# Nanobody variants against an AHH domain-containing protein

The target is an AHH domain-containing protein from Rummeliibacillus.

Target sequence: MAKVESKSGGKPLQKHHYATNKSKTYTHQLENVTKKYGLELDDTWNKELLPHQGRHPNAYHEYVLDRINEYDAIARGNKEIFLELFEGLKSEVRENPDMLYKEYWLKKK

Starting nanobody, numbered sequentially along the chain: QLQLVESGGGLVQAGGSMRLSCAASRNIDLYVVGWHRQAPGKQRELVAKIIEDTTKYADSVKGRFTISRDNTKNTVYLQMNSLKVEDTAVYYCAARGVFSRSYYWGQGTQVTVSS

Predicted complex (target, then binder):
């Protein structure tokens, strides 16, 4: 059976902001947390080249915000701990890129 | 293995109050612990959750419900005030390690709000 090249090759490698800097609903809330740590959303900690395309659903952004609040509760202002926790979220998205699309969130509910 | 034991459900008049308890079998410091509910014919929904001293509430219960914990007893509480008929559901205690996506679930306790 041929490897599914068409699935993996269907989306361009583009820079992804894990915590969005382009949402009227979520960006301010994300920044309220990240600026405690001196972190800007447009900095390299929050960005990675991934195969993805288009806008991502509010459910994804809400998930990221929820996780960031949990990380903040644990890190309590310690930047190194916060970033180590955030690497876990980045790994989750890399391993489950379908999370970037609305169909994933509709199936879960 | 984490085990969760719920108590406190039952029948209550609209406008009344009720307190649910969720006792954990071990320390819950690095767990997100919360309450979910499922009304007949509806999807299970988050009601409230807590990690450390950070809480989150569903919009439908804000100002009426309070989640809290007592770390000396490894117990999480849901104080439910100003109860409404639409709060009728099976309430489940759930816990997730902060690094995990998987939940441990209690068996659920019925809350019935009569008008």
């Amino acid at each position: 059976m041929a490897k599914v090249e068409s699935k993996s090759g269907g989306k361009p490698l583009q820079k992804h902001h894990y915590a969005t800097n382009k949402s009227k609903t979520y960006t301010h809330q994300l920044e309220n947390v990240t600026k405690k740590y001196g972190l800007e959303l447009d900095d390299t900690w929050n960005k990675e080249l991934l195969p993805h395309q288009g806008r991502h659903p509010n459910a994804y952004h809400e998930y990221v915000l929820d996780r960031i609040n949990e990380y903040d509760a644990i890190a309590r202002g310690n930047k190194e701990i916060f970033l180590e926790l955030f690497e876990g979220l980045k790994s989750e998205v890399r391993e489950n890129p379908d999370m970037l699309y609305k169909e994933y969130w509709l199936k879960k509910k | 293995q984490l085990q969760l034991v719920e108590s406190g459900g039952g029948l209550v008049q609209a406008g009344g109050s009720m307190r649910l308890s969720c006792a954990a079998s071990r320390n819950i410091d690095l767990y997100v612990v919360g309450w979910h509910r499922q009304a007949p014919g509806k999807q299970r929904e988050l009601v409230a959750k807590i990690i450390e001293d950070t809480t989150k509430y569903a919009d439908s219960v804000k100002g009426r419900f309070t989640i809290s914990r007592d770390n000396t007893k490894n117990t999480v509480y849901l104080q439910m005030n100003s109860l409404k008929v639409e709060d009728t559901a099976v309430y489940y205690c759930a816990a997730r390690g902060v690094f995990s996506r998987s939940y441990y679930w209690g068996q659920g306790t019925q809350v019935t709000v009569s008008s």

All structures and binding effects here are computed, not measured.

## p.Lys49His/p.Arg96Glu

Q: Could you help me understand how p.Lys49His/p.Arg96Glu affects recognition of the target?

A: Predicted recognition suffers greatly. In the starting binder, Lys49 in CDR2 forms salt bridges with target Asp66 and Glu70, and Arg96 in CDR3 also pairs with Glu70. The variant has no reliable pose, plausibly because a mostly neutral histidine and a negative glutamate cannot complement this acidic patch. The starting design remains the current lead.

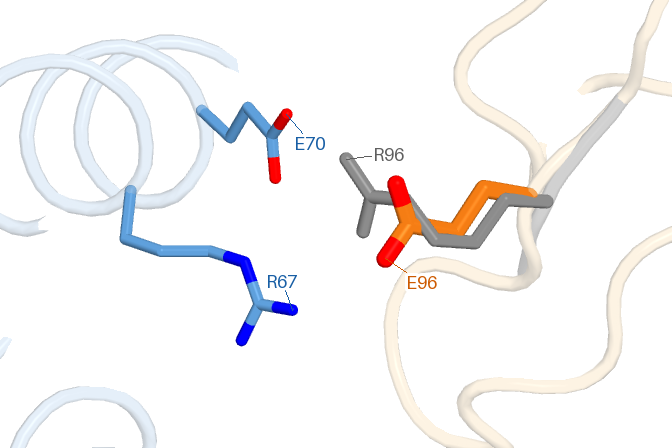
p.Arg96Glu overlaid on the earlier design's pose, with the old side chain gray, the new one orange, and target Arg67 and Glu70 blue. Dashes in these pictures mark polar contacts in a single prediction; the text follows the consensus of the predictions, so the two can differ.

## p.Arg101Gly

Q: How does p.Arg101Gly affect the thermodynamic favourability of binding?

A: It is predicted to go up. Arg101 in CDR3 forms a salt bridge with target Glu92 and a hydrogen bond to target Tyr104, but lies near the target's positive Lys108. Glycine makes no lasting contact, while binder Phe99 gains packing against target Ile74. Less repulsion or a freer loop may outweigh the lost bonds. This design becomes the current lead.

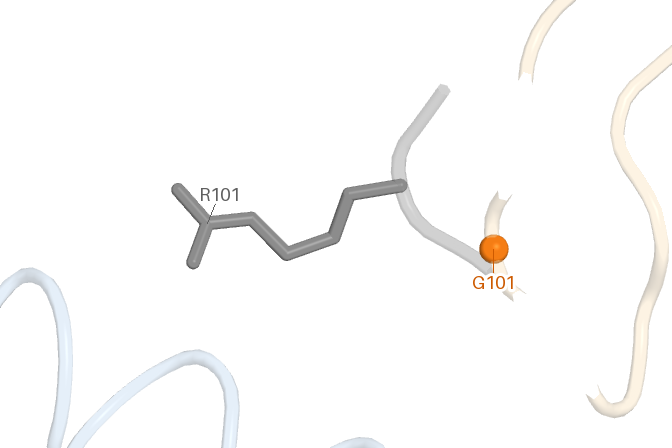
p.Arg101Gly, with the earlier binder overlaid on the variant's pose and no target residue near enough to draw.

## p.Arg96Trp

Q: Is p.Arg96Trp affinity-enhancing, affinity-reducing or neutral?

A: Strongly affinity-reducing, by prediction. Tryptophan removes the like-charge pairing of binder Arg96 with target Arg67, but cannot replace its salt bridge to target Glu70. No dependable pose emerges, so lost charge and added bulk are only likely explanations.

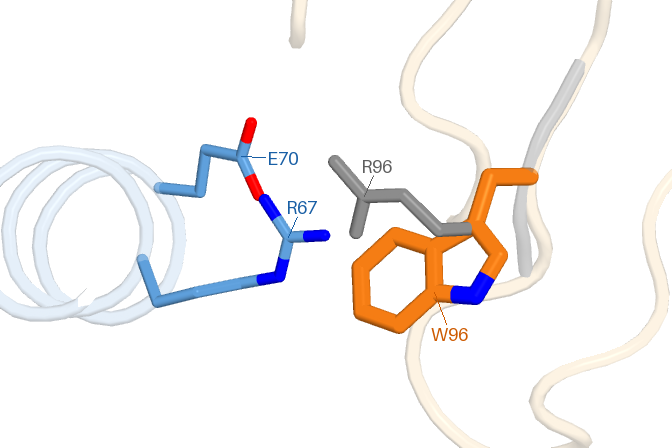
p.Arg96Trp placed on the earlier design's pose, beside target Arg67 and Glu70.

## p.Thr54Tyr

Q: Does p.Thr54Tyr compromise recognition of the target?

A: No, predicted recognition improves greatly. Thr54 in CDR2 only grazes target Ala73, whereas tyrosine lies against target Asn69 and Glu70 and hydrogen-bonds to Asp66. Its ring can cover the helix surface while its hydroxyl reaches a carboxylate.

That apparently outweighs the contacts lost between binder Leu30, Ile51 and Lys56 and target Ile74, Ala73 and Asp66, respectively. The current lead now carries Tyr54 and Gly101.

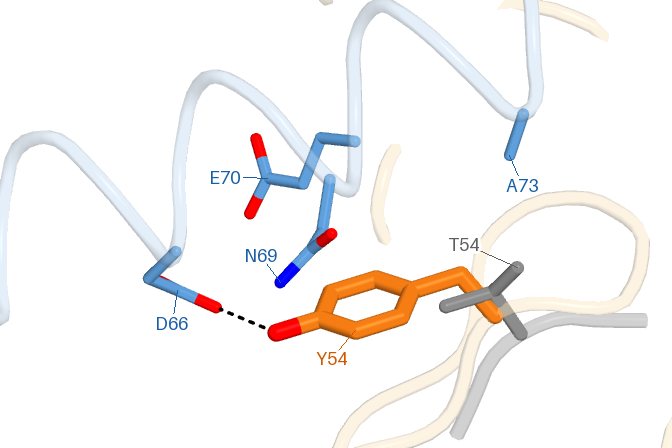
p.Thr54Tyr with target Asp66, Asn69, Glu70 and Ala73.

## p.Tyr54Glu

Q: True or false: p.Tyr54Glu strengthens binding.

A: False; predicted binding gets much weaker. The binder adopts a different pose, with Glu54 against target Lys102, Glu103 and Leu106, despite sharing Glu103's charge. A carboxylate is probably unwelcome at the tyrosine's old site, beside target Asp66 and Glu70.

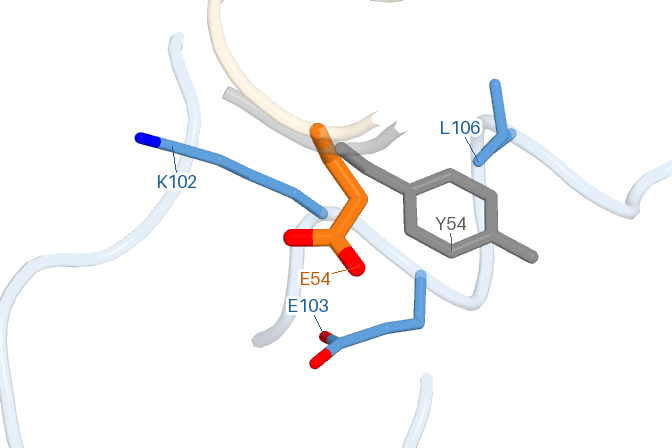
p.Tyr54Glu, with the earlier binder overlaid on the variant's pose near target Lys102, Glu103 and Leu106.

## p.Lys49Arg/p.Lys56Tyr

Q: Which binds more tightly, p.Lys49Arg/p.Lys56Tyr or the current lead?

A: The current lead, by a wide predicted margin. In its CDR2, Lys49 pairs with target Asp66 and Glu70, and Lys56 now pairs with target Glu62. The variant cannot be placed with confidence. Keeping a positive charge at 49 is not enough here, although either mutation could be responsible.

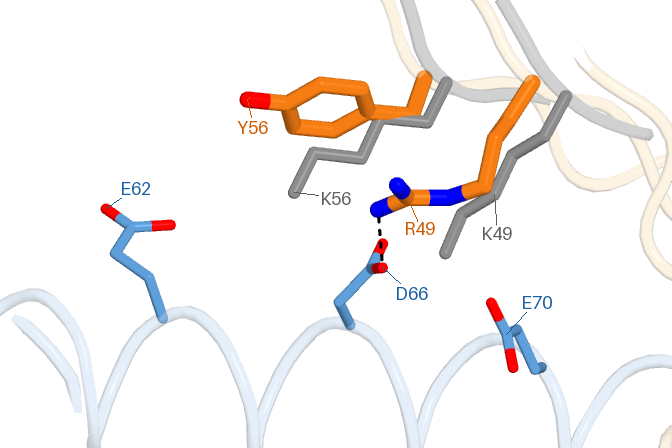
p.Lys49Arg/p.Lys56Tyr with target Glu62, Asp66 and Glu70.

## p.Val32His/p.Glu52Trp

Q: What does p.Val32His/p.Glu52Trp do to recognition of the target?

A: Recognition is expected to suffer badly. In CDR1, His32 keeps valine's packing against target Glu70 and adds a hydrogen bond to it. In CDR2, Trp52 rests against target Arg76, replacing glutamate's salt bridge there and its contact with Ala73.

Meanwhile, binder Lys49 loses both salt bridges and binder Ile51 leaves target Glu70. These indirect losses may matter most, but cannot be assigned to either mutation.

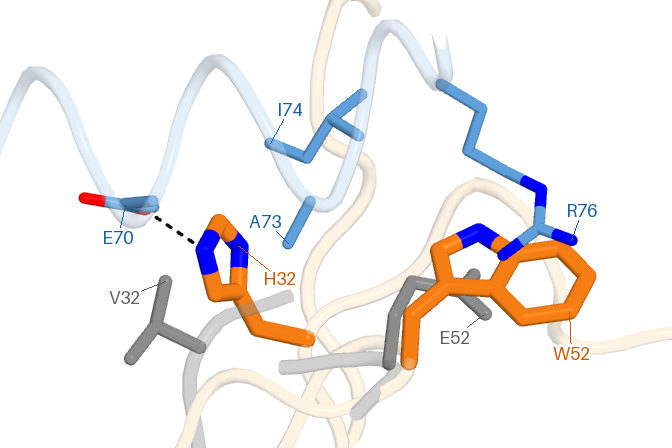
p.Val32His/p.Glu52Trp with target Glu70, Ala73, Ile74 and Arg76.

## p.Lys56Met/p.Arg96Gln

Q: How does the favourability of binding respond to p.Lys56Met/p.Arg96Gln?

A: It falls steeply in the prediction. Both replacements are fairly long but neutral, so neither can keep the salt bridges from binder Lys56 to target Glu62 and binder Arg96 to target Glu70. Lost attraction is a reasonable inference, though there is no trustworthy pose to inspect.

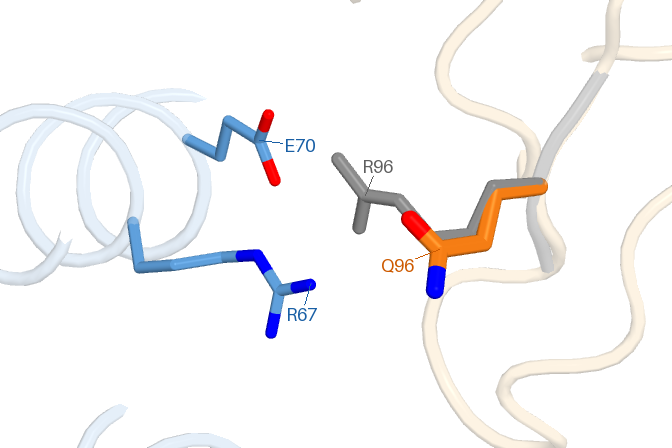
p.Arg96Gln superimposed on the earlier design's pose, with target Arg67 and Glu70.

## p.Lys49Ile

Q: Would you class p.Lys49Ile as affinity-enhancing, affinity-reducing or neutral?

A: Sharply affinity-reducing, as modelled. Isoleucine offers a branched hydrocarbon where the binder's lysine reaches target Asp66 and Glu70 with a charged tip, and the pose becomes uncertain. This single mutation shows that Lys49 matters in its own right, probably through those salt bridges.

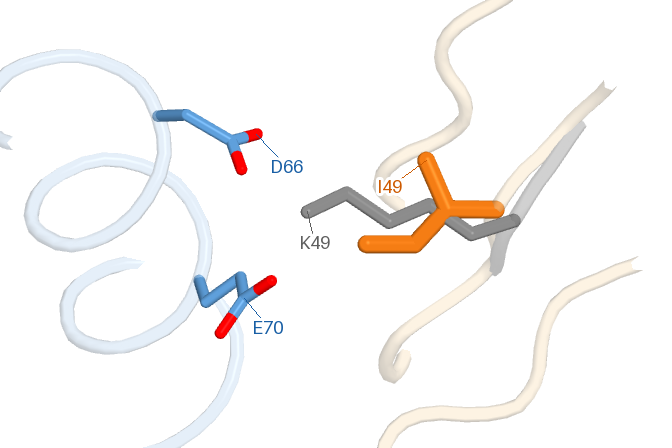
p.Lys49Ile placed on the earlier design's pose, beside target Asp66 and Glu70.

## p.Tyr54Phe

Q: Does p.Tyr54Phe compromise recognition of the target?

A: Yes, predicted recognition is severely compromised. Binder Phe54 still lies against target Asn69 and Glu70, but lacks the hydroxyl that bonds to Asp66. Binder Lys56 regains its salt bridge to Asp66 without rescuing the design. The tyrosine's hydrogen bond therefore appears central to its value.

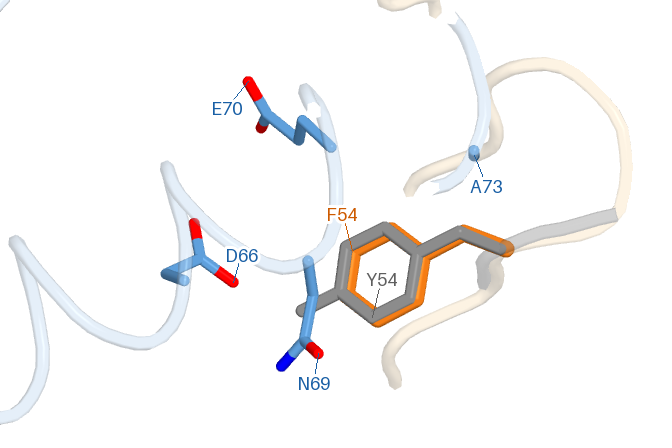
p.Tyr54Phe with target Asp66, Asn69, Glu70 and Ala73.

## p.Tyr54Ser

Q: True or false: p.Tyr54Ser strengthens binding.

A: False; computed binding is far weaker. Binder Ser54 merely brushes target Ala73, giving up the tyrosine's packing and hydrogen bond, while binder Lys56 again pairs with target Asp66. Like the original threonine, serine has a hydroxyl but seems too short to deliver it.

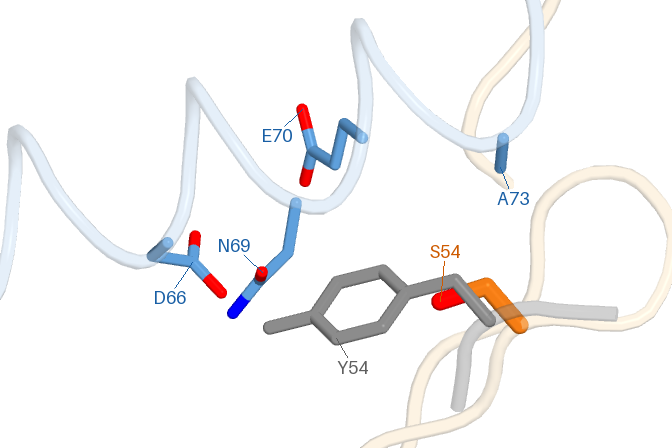
p.Tyr54Ser with target Asp66, Asn69, Glu70 and Ala73.

## p.Ile51Phe

Q: Between p.Ile51Phe and the current lead, which binds more tightly?

A: The current lead is predicted to bind much more tightly. Ile51 in CDR2 touches target Glu70 and Ile74, while phenylalanine keeps only Ile74. Binder Tyr54 gains contact with target Ala73 but loses Asn69 and its hydrogen bond to Asp66. The larger side chain seems to disturb the loop's fit, despite a new salt bridge from binder Asp53 to target Arg76.

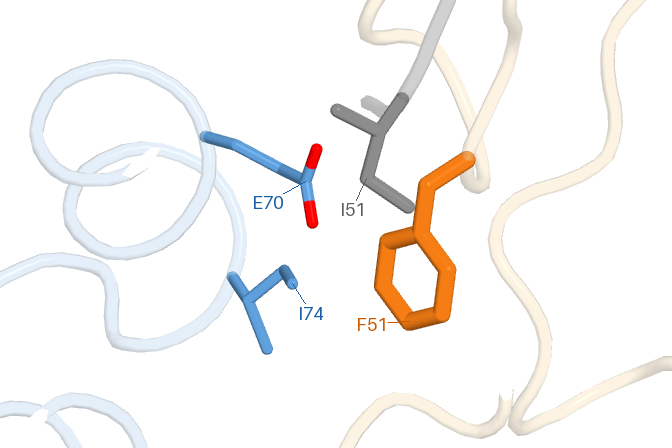
p.Ile51Phe with target Glu70 and Ile74.

## p.Lys49Glu/p.Arg96Glu

Q: Could you explain the effect of p.Lys49Glu/p.Arg96Glu on recognition?

A: Modelled recognition suffers heavily. The binder's positive partners for target Asp66 and Glu70 both turn negative, and no convincing pose is found. Repulsion probably replaces attraction.

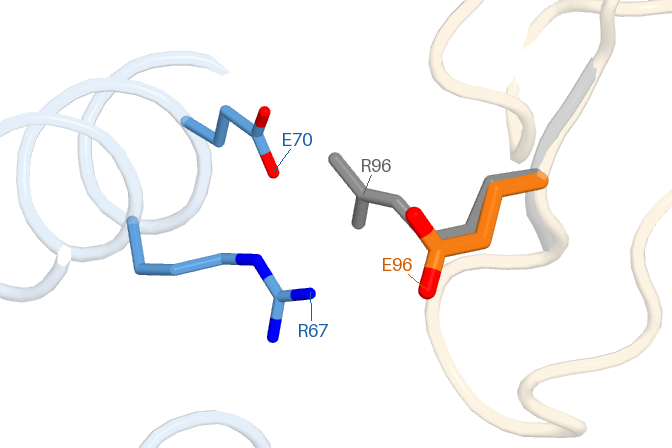
p.Arg96Glu overlaid on the earlier design's pose, with target Arg67 and Glu70.

## p.Val32Arg/p.Lys49Tyr

Q: What happens to the favourability of binding with p.Val32Arg/p.Lys49Tyr?

A: It is predicted to drop a long way. Binder Arg32 adds a salt bridge to target Glu70, where valine only packs, but approaches the target's positive Arg67. Binder Tyr49 trades lysine's salt bridges for hydrogen bonds to Arg67 and Glu70, and binder Arg96 loses its own bridge to Glu70. The new contacts seem a poor substitute for the old network.

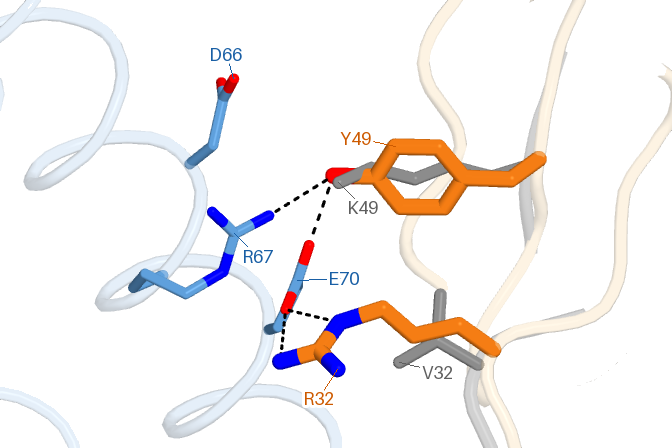
p.Val32Arg/p.Lys49Tyr with target Asp66, Arg67 and Glu70.

## p.Glu52Asn

Q: Is p.Glu52Asn best called affinity-enhancing, affinity-reducing or neutral?

A: About neutral, by prediction. Binder Glu52 touches target Ala73 and pairs with target Arg76, whereas asparagine hydrogen-bonds to the Ala73 backbone. Either the salt bridge contributes little or the new bond compensates. The current lead keeps Glu52.

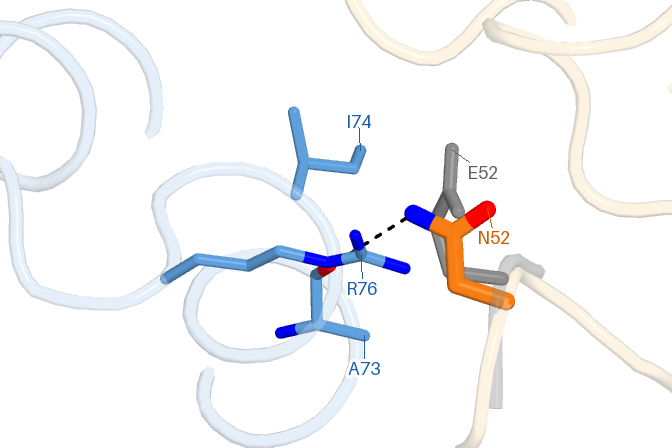
p.Glu52Asn with target Ala73, Ile74 and Arg76.

## p.Ile51Trp

Q: Is recognition compromised by p.Ile51Trp?

A: Yes, predicted recognition is far poorer. Like phenylalanine, binder Trp51 retains target Ile74 but loses Glu70. Binder Asp53 again pairs with target Arg76, and binder Tyr54 again loses its contacts with target Asp66 and Asn69. The repetition suggests that aromatic bulk at 51 unseats the nearby tyrosine.

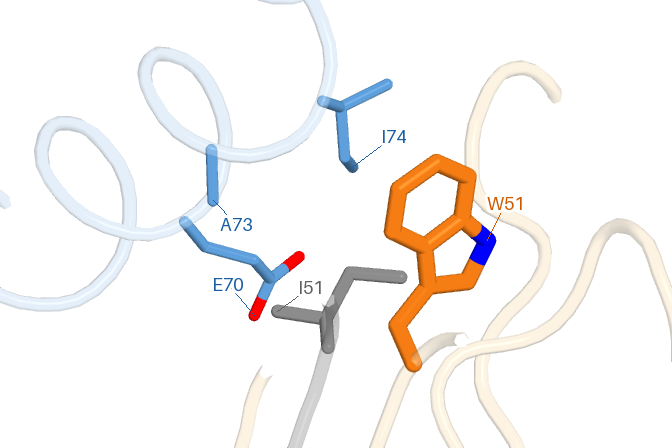
p.Ile51Trp with target Glu70, Ala73 and Ile74.

## p.Glu52Gly/p.Phe99Asn

Q: True or false: p.Glu52Gly/p.Phe99Asn strengthens binding.

A: True, predicted binding improves. In CDR3, Phe99 rests against target Glu84 and Leu85. Asparagine, which can both donate and accept hydrogen bonds, instead bonds to target Arg67, Tyr71 and the Leu85 backbone, and nestles against Tyr71 and Gly88. Binder Gly52 gives up the salt bridge to target Arg76 and hardly reaches Ala73.

The backbone of binder Val98 also bonds to target Arg67, which no longer sits close to binder Arg96. Binder Leu30 and Ile51 regain target Ile74 and Ala73, respectively. The polar network may explain the gain, but neither mutation is tested alone. Both are carried forward.

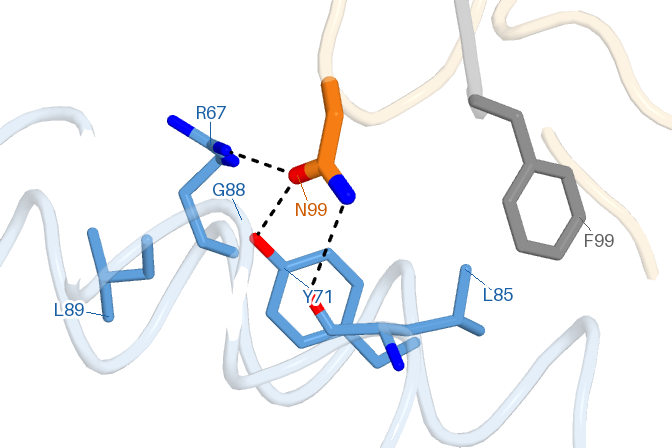
p.Phe99Asn, with the earlier binder overlaid on the variant's pose beside target Arg67, Tyr71, Leu85, Gly88 and Leu89.

## What the predictions favour

The best design overall carries p.Glu52Gly/p.Thr54Tyr/p.Phe99Asn/p.Arg101Gly. Its predicted binding is far better than the starting design's, and its interface is modelled with confidence.

Its sequence: QLQLVESGGGLVQAGGSMRLSCAASRNIDLYVVGWHRQAPGKQRELVAKIIGDYTKYADSVKGRFTISRDNTKNTVYLQMNSLKVEDTAVYYCAARGVNSGSYYWGQGTQVTVSS

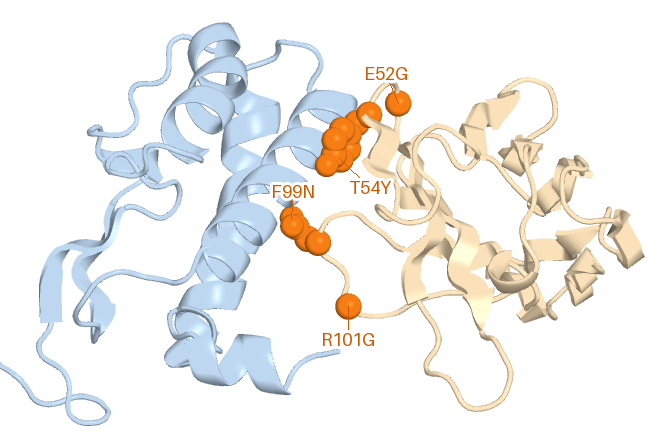
The final complex, with the target pale blue, the binder pale orange and side chains that differ from the start as orange spheres.

The predictions favour positive side chains facing the target's acidic helical surface: binder Lys49 at Asp66 and Glu70, and binder Arg96 at Glu70. Binder Lys56 pairs with target Glu62, though its contribution is never isolated. At binder position 54 they favour tyrosine, since neither a bare ring nor a short hydroxyl-bearing side chain matches it.

Aliphatic binder residues Leu30, Val32, Ile51 and Val98 supply packing around target Glu70 and Ile74. Glycine is preferred to arginine at binder position 101, and Asn99 is favoured together with Gly52, a position whose salt bridge looks dispensable.

On the binder, the predictions argue against removing or reversing the charges at 49 and 96, placing an acid at 54, or putting an aromatic ring at 51. Larger residues at 32 also fare poorly, though only tested alongside other mutations. Here, new contacts do not make up for disrupting those of Lys49, Tyr54 or Arg96.